The site posed a problem of mixed chemistry: a binder had to cover valine, leucine and phenylalanine side chains while accommodating the glutamates, lysines and asparagines among them. This surface of helices and loops belonged to a 3-hydroxyacyl-CoA dehydrogenase C-terminal domain-containing protein from Bacteriovoracaceae.

Target sequence: MNHALNLIACKRKWSMASVLVERLKRGFIFMNKENTLVVIENNHPLYATISKHFATRSVEEALSSYETYDLVIDLSPLRTKNKVLFLKELVRTTKAEVISDLSLTWPEMVLQNCPKVSGAMSLLFFSPTQKVETFAKNPAAQKHIDDFLAVIEKSGVNHQDLKVGFHYPRAISMIINEAYFALEENLASPKDIDLAMKFGVNYPLGPIEWGDKIGLKYIVDLLNELYEITEDSRYRVSRELKLKGNQL

The starting binder was a 126-residue nanobody: QVQLQESGGGLVQAGGSLRLSCAASGGDVDILAMAWFRQAPGKAREFAAGIDLFLERIDYEDSVKGRFTISRDNAKNTMYLQMNSLKPEDTAVYYCAAKVKFTKEGIRSPEAYDYWGKGTQVTVSS

The predicted pose of the binder on its target:
Amino acid sequence: MNHALNLIACKRKWSMASVLVERLKRGFIFMNKENTLVVIENNHPLYATISKHFATRSVEEALSSYETYDLVIDLSPLRTKNKVLFLKELVRTTKAEVISDLSLTWPEMVLQNCPKVSGAMSLLFFSPTQKVETFAKNPAAQKHIDDFLAVIEKSGVNHQDLKVGFHYPRAISMIINEAYFALEENLASPKDIDLAMKFGVNYPLGPIEWGDKIGLKYIVDLLNELYEITEDSRYRVSRELKLKGNQL
Amino acid sequence: QVQLQESGGGLVQAGGSLRLSCAASGGDVDILAMAWFRQAPGKAREFAAGIDLFLERIDYEDSVKGRFTISRDNAKNTMYLQMNSLKPEDTAVYYCAAKVKFTKEGIRSPEAYDYWGKGTQVTVSS
């Protein structure tokens, strides 16, 4: 009887300790949400999730306010030129550290022109995983990124170097663009293309439906940015993708 | 130094159409927005339609929605205002404006704009 009670008490002690550890972890996943601003558009797929946890401003609102924050998380979907213009104006009115989504940009150009940007992420493109590509200039910036991502139930994959289109946005944009070239040439239906890639290549989504989940405008914007920076013809947008992406 | 040249104004009967053009030249500055403002005699200059080139948005004053269409030809560096179903109330001098600085004022405010054209007269007869 005493051994059975000890075994039961031991199991309950471990179970209660696990609950207490999870409560403490939630408390230790501390980000000063009151001193953090997120620049995000209302149509961003994570807007509802992020606005539950953080003060949010659109790009226009952020430029027209004089609020002070310690940290700005910039999720504006801007290409390089407009991103640099935005970030330069933003830092004129605040001393905040900036972490920016550079998915649609030439990251070296932005980082060189905007020294207050201490880290970057690629959150704009829908992914079937919860992994987010990140970059940080220093460990403190990496902690800010990791803490932010943890609040929205995601985790970072840190890079030492950033490239235009990171890894995932560039790769998936090229795959989707090829699928749209096939549509343009009437080689297969959208459904047949998606089925062929899902079952023939074991993709988690077909490229046509994947493109719809990302948003065709963002794919077109990235491919155009890549083409303008590199002048490499492999980034030329198919006519069919351009037509559908510009309907937004 | 940006220079703005309007054209396409004139006299038209009510229900008719006009297309205004604004050609931008000069200056090596980034244009953040372009807009059409209009001013009737004895009245304040008011926003009619605008393109926010930075945010990639188009905005219309309520009284012109559905009748006016603003567009831009990047190759010609020209903004257009297609004005359909014109009314006598649309009679005004129409000004093209260009915004090159960030301001607290939004694109509907004349104070947001750094460069202005000389204006083109639009007269709608009943």
């Amino acid at each position: 009887m005493n051994h059975a009670l000890n075994l039961i008490a031991c199991k309950r002690k471990w179970s209660m300790a696990s609950v207490l550890v999870e409560r403490l972890k939630r408390g230790f996943i501390f980000m000063n949400k009151e001193n953090t601003l997120v620049v995000i558009e209302n149509n961003h797929p994570l807007y509802a999730t992020i606005s539950k946890h953080f003060a949010t401003r659109s790009v226009e609102e952020a430029l027209s306010s004089y609020e002070t924050y310690d940290l700005v998380i910039d999720l504006s979907p801007l290409r390089t030129k407009n991103k640099v213009l935005f970030l330069k104006e933003l830092v004129r009115t605040t001393k905040a550290e900036v972490i920016s989504d550079l998915s649609l940009t030439w990251p070296e150009m932005v980082l060189q022109n905007c020294p207050k940007v201490s880290g970057a992420m690629s959150l704009l493109f829908f992914s079937p995983t919860q992994k987010v590509e990140t970059f940080a200039k220093n460990p403190a910036a990496q902690k800010h990124i990791d803490d932010f991502l943890a609040v929205i139930e995601k985790s970072g994959v840190n890079h030492q170097d950033l490239k235009v289109g990171f890894h995932y946005p560039r790769a998936i944009s090229m795959i989707i663009n090829e699928a749209y070239f096939a549509l343009e040439e009437n080689l297969a239906s959208p459904k047949d293309i998606d089925l062929a890639m899902k079952f023939g290549v074991n993709y988690p989504l077909g490229p046509i439906e994947w493109g719809d989940k990302i948003g065709l405008k963002y794919i077109v914007d990235l491919l155009n940015e890549l083409y303008e920076i590199t002048e490499d013809s492999r980034y030329r947008v198919s006519r069919e993708l351009k037509l559908k992406g510009n309907q937004l | 130094q940006v220079q703005l040249q309007e054209s396409g104004g004139g006299l038209v009967q009510a229900g008719g159409s006009l297309r205004l053009s604004c050609a931008a030249s000069g200056g090596d500055v980034d244009i953040l927005a372009m807009a059409w403002f209009r001013q009737a005699p004895g009245k304040a200059r008011e926003f009619a339609a605008g393109i926010d080139l930075f945010l990639e948005r188009i905005d219309y004053e309520d009284s012109v929605k559905g009748r006016f269409t603003i567009s831009r030809d990047n190759a010609k560096n020209t903004m257009y205002l297609q004005m359909n179903s014109l009314k006598p109330e649309d009679t005004a001098v129409y000004y093209c404006a260009a915004k090159v600085k960030f301001t607290k004022e939004g694109i509907r405010s004349p104070e947001a704009y750094d460069y202005w054209g000389k204006g083109t007269q639009v007269t709608v007869s009943s």

All structures and outcomes came from computational prediction, and none was checked by experiment. Numbering is sequential along each chain and follows no antibody scheme. Each design was compared with the parent sequence, meaning the best one up to that point.

L32W, in CDR1, was predicted to be strongly deleterious. The binder's Leu32 had only grazed target Leu85, and with tryptophan there the complex could not be modelled reliably. Such a light contact might suggest spare room, but the indole may have been too large.

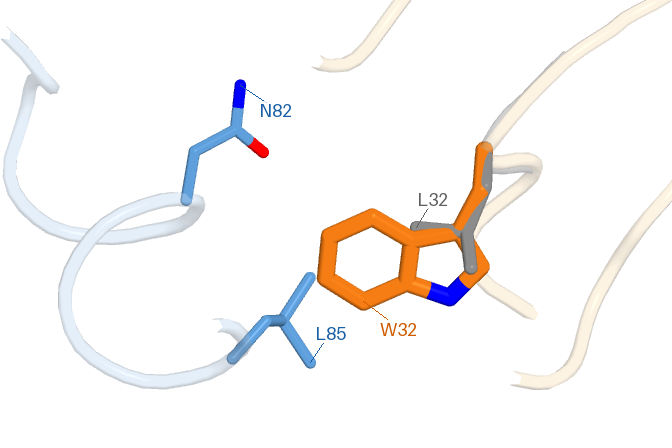
L32W is overlaid on the parent pose near target Asn82 and Leu85, with the old side chain gray, the new one orange and target residues blue. Here and below, any dashes link polar atoms that lie close in one sampled model; a bond that most other predictions lack is treated as absent in the text.

The CDR2 mutation F54Y was predicted to be beneficial and entered the parent sequence. Phe54 had rested against target Val59, Leu78, Asn82 and Phe86, with a backbone hydrogen bond to Asn82, whereas tyrosine kept only Val59 and Leu78. Elsewhere, binder Leu55 gained target Glu41 and Pro77, binder Phe102 exchanged target Leu63 for Val59, and binder Asp30 lost target Leu85. Binder Glu56 also no longer lay near the like charge of target Asp221. The added hydroxyl may therefore have helped by shifting the wider fit.

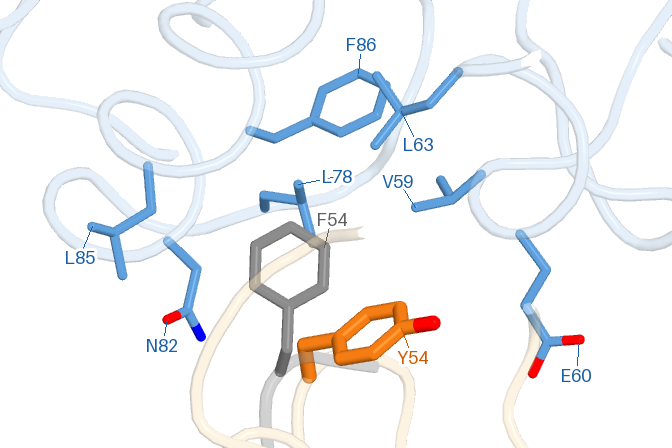
F54Y is shown with target Val59, Glu60, Leu63, Leu78, Asn82, Leu85 and Phe86.

For D30W in CDR1, the predicted effect was strongly deleterious. Asp30 had lain against target Lys81 and formed a salt bridge with it. Tryptophan cannot supply that charge, which may be why no dependable binding mode emerged in this background.

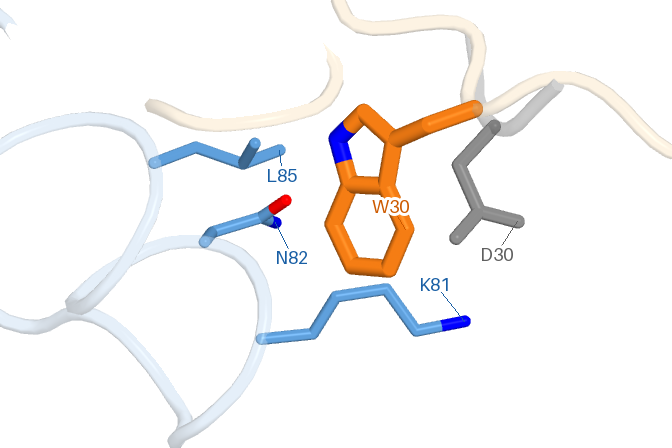
D30W is overlaid on the parent pose beside target Lys81, Asn82 and Leu85.

D30Q+T103F was also predicted to be highly deleterious. Glutamine removed the charge paired with target Lys81, while phenylalanine enlarged a CDR3 residue that had just brushed target Glu60 and Leu63. The binder's placement became uncertain, and either mutation could have been responsible.

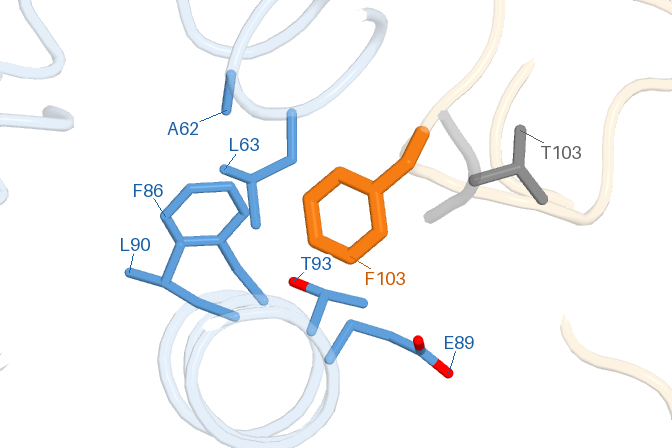
T103F is shown with target Ala62, Leu63, Phe86, Glu89, Leu90 and Thr93.

T103W alone had a severely deleterious predicted effect. Threonine's marginal contact with target Glu60 and Leu63 gave way to a complex with no well-defined arrangement, suggesting that the loop could not readily house a large ring here.

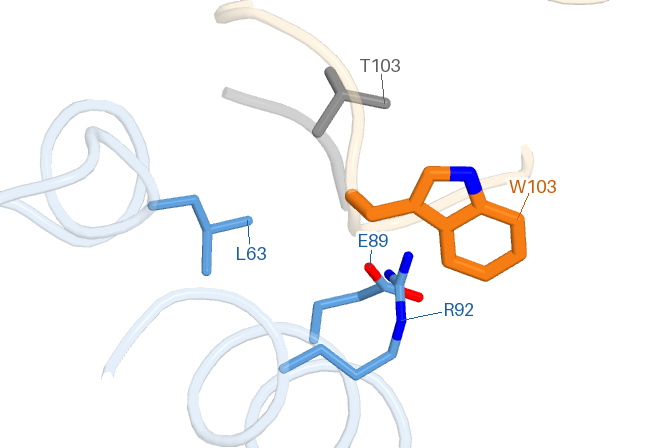
T103W is overlaid on the parent pose near target Leu63, Glu89 and Arg92.

Next to it in CDR3, F102G was predicted to be strongly deleterious. Phe102 had nestled among target Val59, Leu85, Phe86 and Glu89, and without it the binder could not be placed with confidence. Glycine probably left this largely nonpolar patch uncovered and may also have loosened the loop.

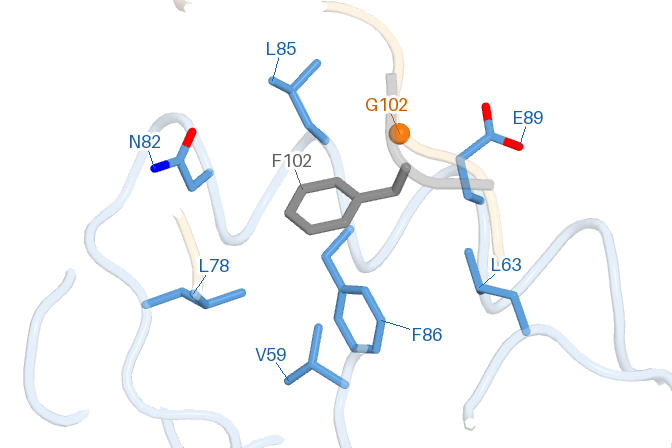
F102G is overlaid on the parent pose among target Val59, Leu63, Leu78, Asn82, Leu85, Phe86 and Glu89.

F102H was predicted to be deleterious, though less so than glycine. Histidine retained a flat ring to offer the same patch, yet gave no reliable complex. Its smaller, more polar ring was probably a poor match for target Val59, Leu85 and Phe86.

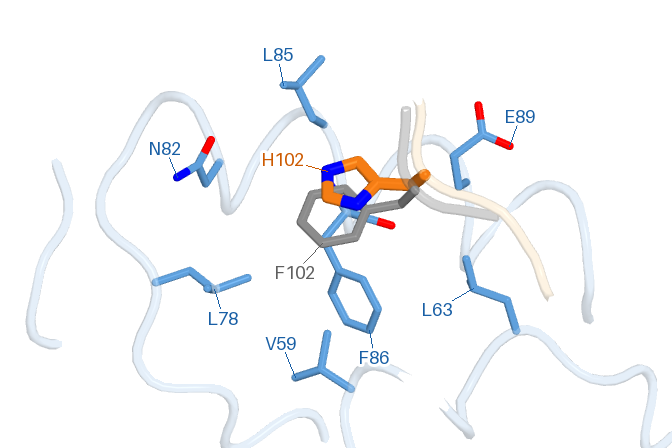
F102H is overlaid on the parent pose among target Val59, Leu63, Leu78, Asn82, Leu85, Phe86 and Glu89.

The prediction for L32M was strongly deleterious. Leu32 had made only glancing contact with target Asn82 and Leu85, but even a hydrophobic replacement of similar size left the binding mode unresolved. The contacts did not explain this, although leucine's branched shape may have supported the binder's own loops.

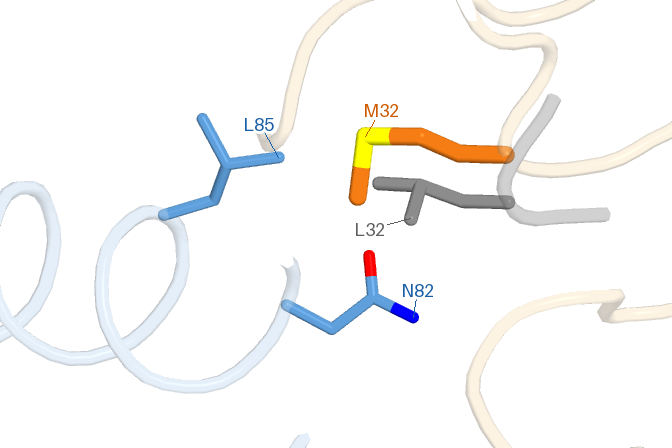
L32M is shown beside target Asn82 and Leu85.

L32Q+G106E was predicted to be highly deleterious as well, and yielded no trustworthy complex. Glutamine made binder position 32 polar, while glutamate replaced a CDR3 glycine that had skimmed target Glu60. Charge repulsion, lost backbone freedom and loss of the leucine were all plausible causes that this pair could not separate.

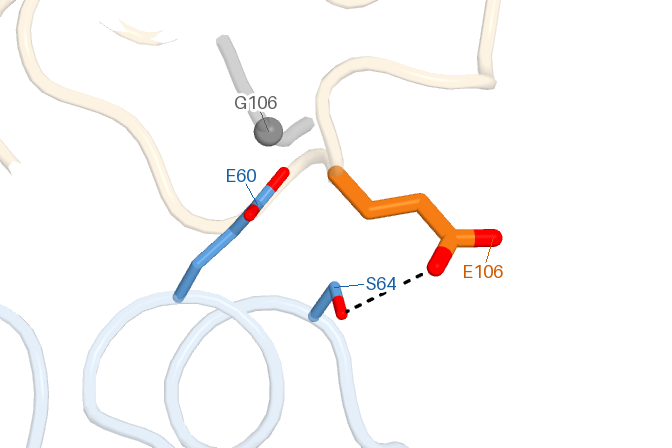
G106E is shown with target Glu60 and Ser64.

I107N, in CDR3, was predicted to be strongly beneficial and was carried forward. Isoleucine had simply leaned on target Glu60. Asparagine preserved that contact and added a backbone hydrogen bond to the same residue. A polar side chain probably suited this acidic neighbor better and let the loop adopt a hydrogen-bonding geometry.

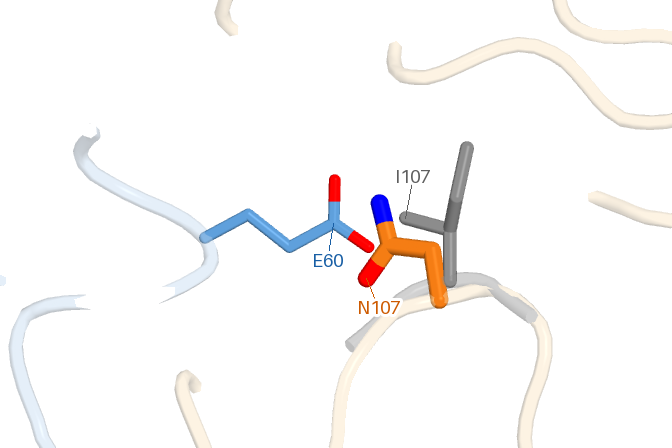
I107N is shown beside target Glu60.

On the new parent sequence, L32F was predicted to be severely deleterious. Leucine again had scarcely reached target Asn82 and Leu85, and phenylalanine left the binder without a clear placement. With aromatic and flexible replacements alike faring poorly, hydrophobicity alone seemed insufficient here.

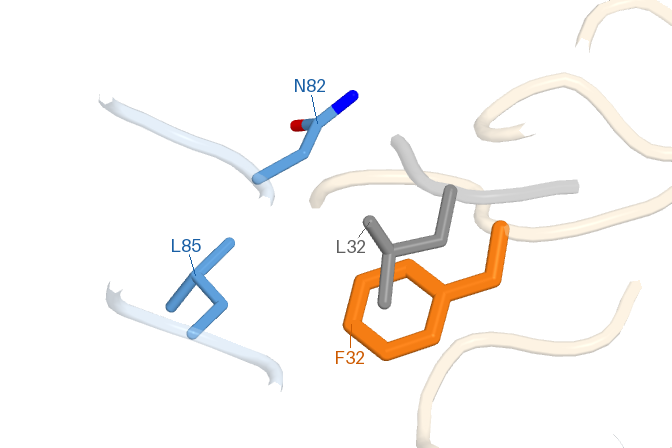
L32F is shown near target Asn82 and Leu85.

A strongly deleterious effect was predicted for T103I. Isoleucine retained threonine's faint contact with target Leu63 but not with Glu60, and binder Leu55 lost its packing against target Leu78. These modest changes hardly accounted for so large an effect. Every replacement tried at position 103 added bulk and removed a hydroxyl, so either property may have mattered.

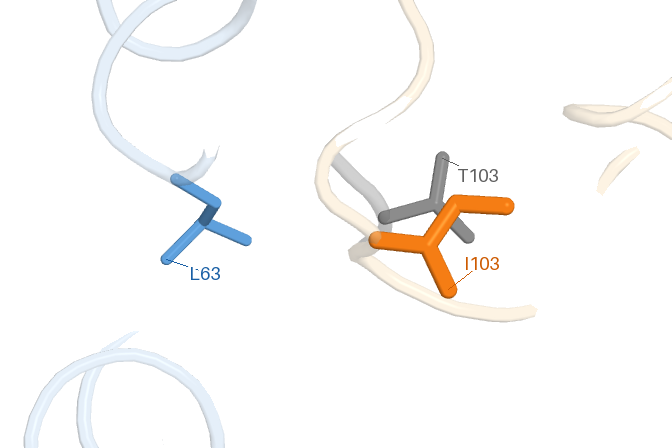
T103I is shown beside target Leu63.

D30W+D52N was predicted to be beneficial, and both mutations joined the parent sequence. Trp30 gave up the salt bridge to target Lys81 but still lay against that residue, reached Leu85 and hydrogen-bonded to Asn82. An indole offers both a broad nonpolar face and a hydrogen-bond donor, which plausibly suited these neighbors. Binder position 52, in CDR2, had no persistent target contact before or after. Because D30W had been strongly deleterious earlier, its acceptance here may have depended on D52N, on the intervening I107N, or on both.

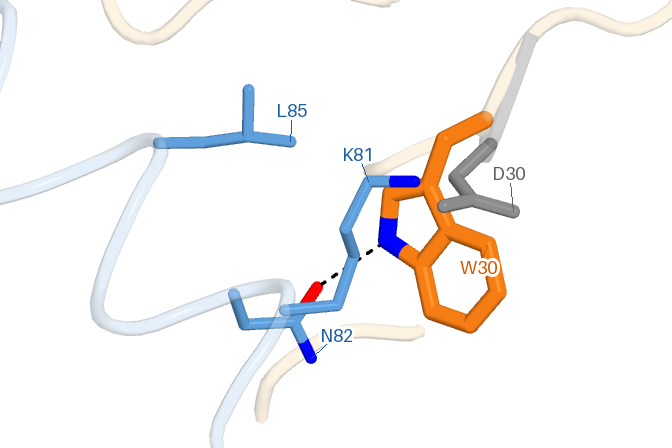
D30W is shown with target Lys81, Asn82 and Leu85.

Together, L53M+F102L were predicted to be strongly deleterious, leaving no reliable complex. Leu53 in CDR2 had made no lasting target contact, whereas Phe102 had engaged target Val59, Leu85, Phe86 and Glu89. Loss of the ring would fit the earlier results at position 102, but a contribution from L53M could not be excluded.

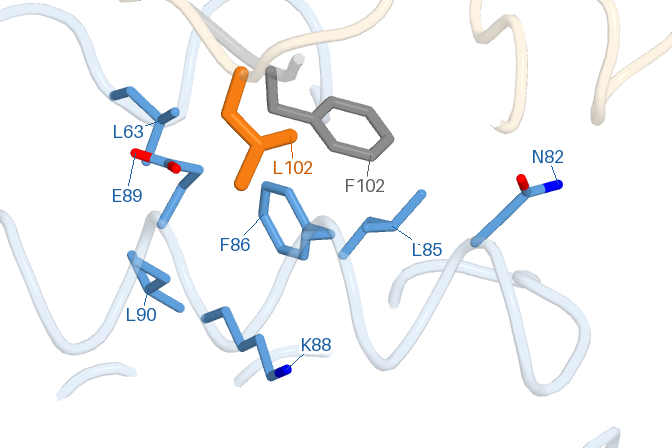
F102L is overlaid on the parent pose among target Leu63, Asn82, Leu85, Phe86, Lys88, Glu89 and Leu90.

R57K, in CDR2, was predicted to be neutral, and the parent sequence kept its arginine. Lysine maintained the salt bridge to target Glu41 while losing arginine's packing there and its hydrogen bond to target Asn43. The positive charge thus appeared to matter more than those extra contacts.

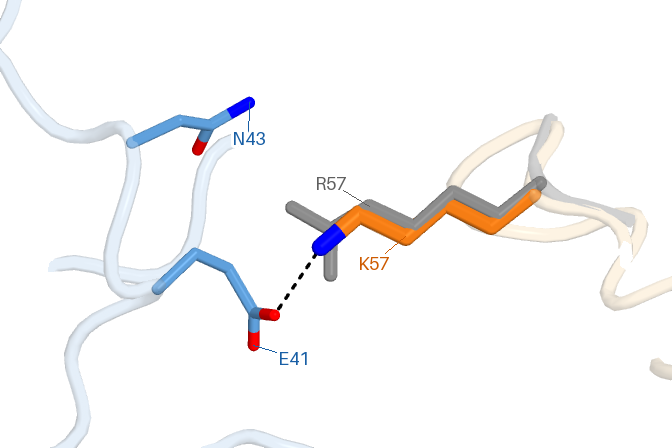
R57K is shown with target Glu41 and Asn43.

Y54K+F102H was predicted to be highly deleterious. Lysine introduced a charge where Tyr54 had met target Val59, Leu78 and, in this parent sequence, Asn82. Histidine again replaced the phenyl ring facing target Val59, Leu85, Phe86 and Glu89. No convincing complex formed in the prediction, perhaps because both substitutions brought polarity to a hydrophobic patch, though Y54K was never tested alone.

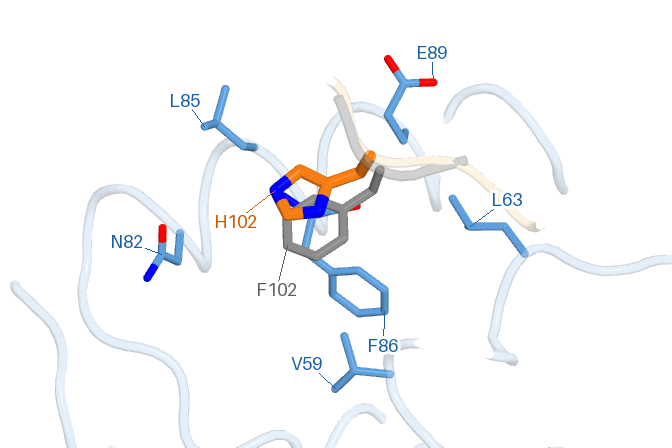
F102H is overlaid on the parent pose among target Val59, Leu63, Asn82, Leu85, Phe86 and Glu89.

The best design overall, F54Y+I107N+D30W+D52N, had a confidently modelled interface and was predicted to be far better than the start: QVQLQESGGGLVQAGGSLRLSCAASGGDVWILAMAWFRQAPGKAREFAAGINLYLERIDYEDSVKGRFTISRDNAKNTMYLQMNSLKPEDTAVYYCAAKVKFTKEGNRSPEAYDYWGKGTQVTVSS

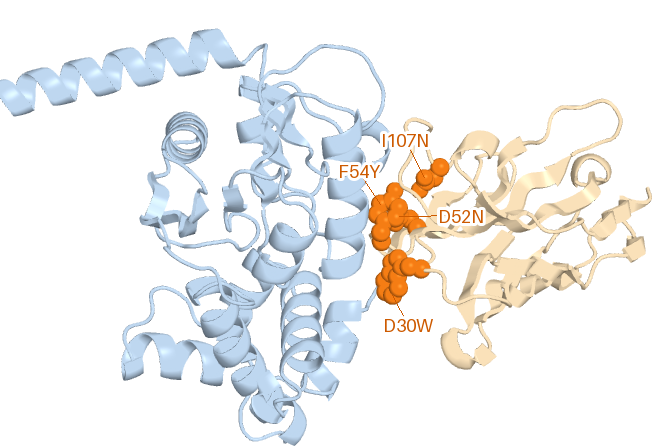
The whole final complex is shown with the target pale blue, the binder pale orange and the side chains that differ from the start as orange spheres.

The predictions favored aromatic cover for the target's nonpolar patch, with binder Tyr54 against Val59 and Leu78, and binder Phe102 against Val59, Leu85 and Phe86. Binder Leu55 extended the packing to target Glu41, Pro77 and Leu78, and binder Lys104 met target Leu63. Binder Trp30 fitted against target Lys81, Asn82 and Leu85, but was favored only in a binder that also carried Asn52 and Asn107.

Around that patch, the predictions favored polar partners: asparagine at binder position 107 for target Glu60, and arginine or lysine at 57 for target Glu41. Binder Glu56 paired with target Lys217, although it was never varied. They argued against smaller or more polar residues at binder position 102, larger nonpolar ones at 103, and the replacements tried for Leu32, even though those last two positions hardly met the target.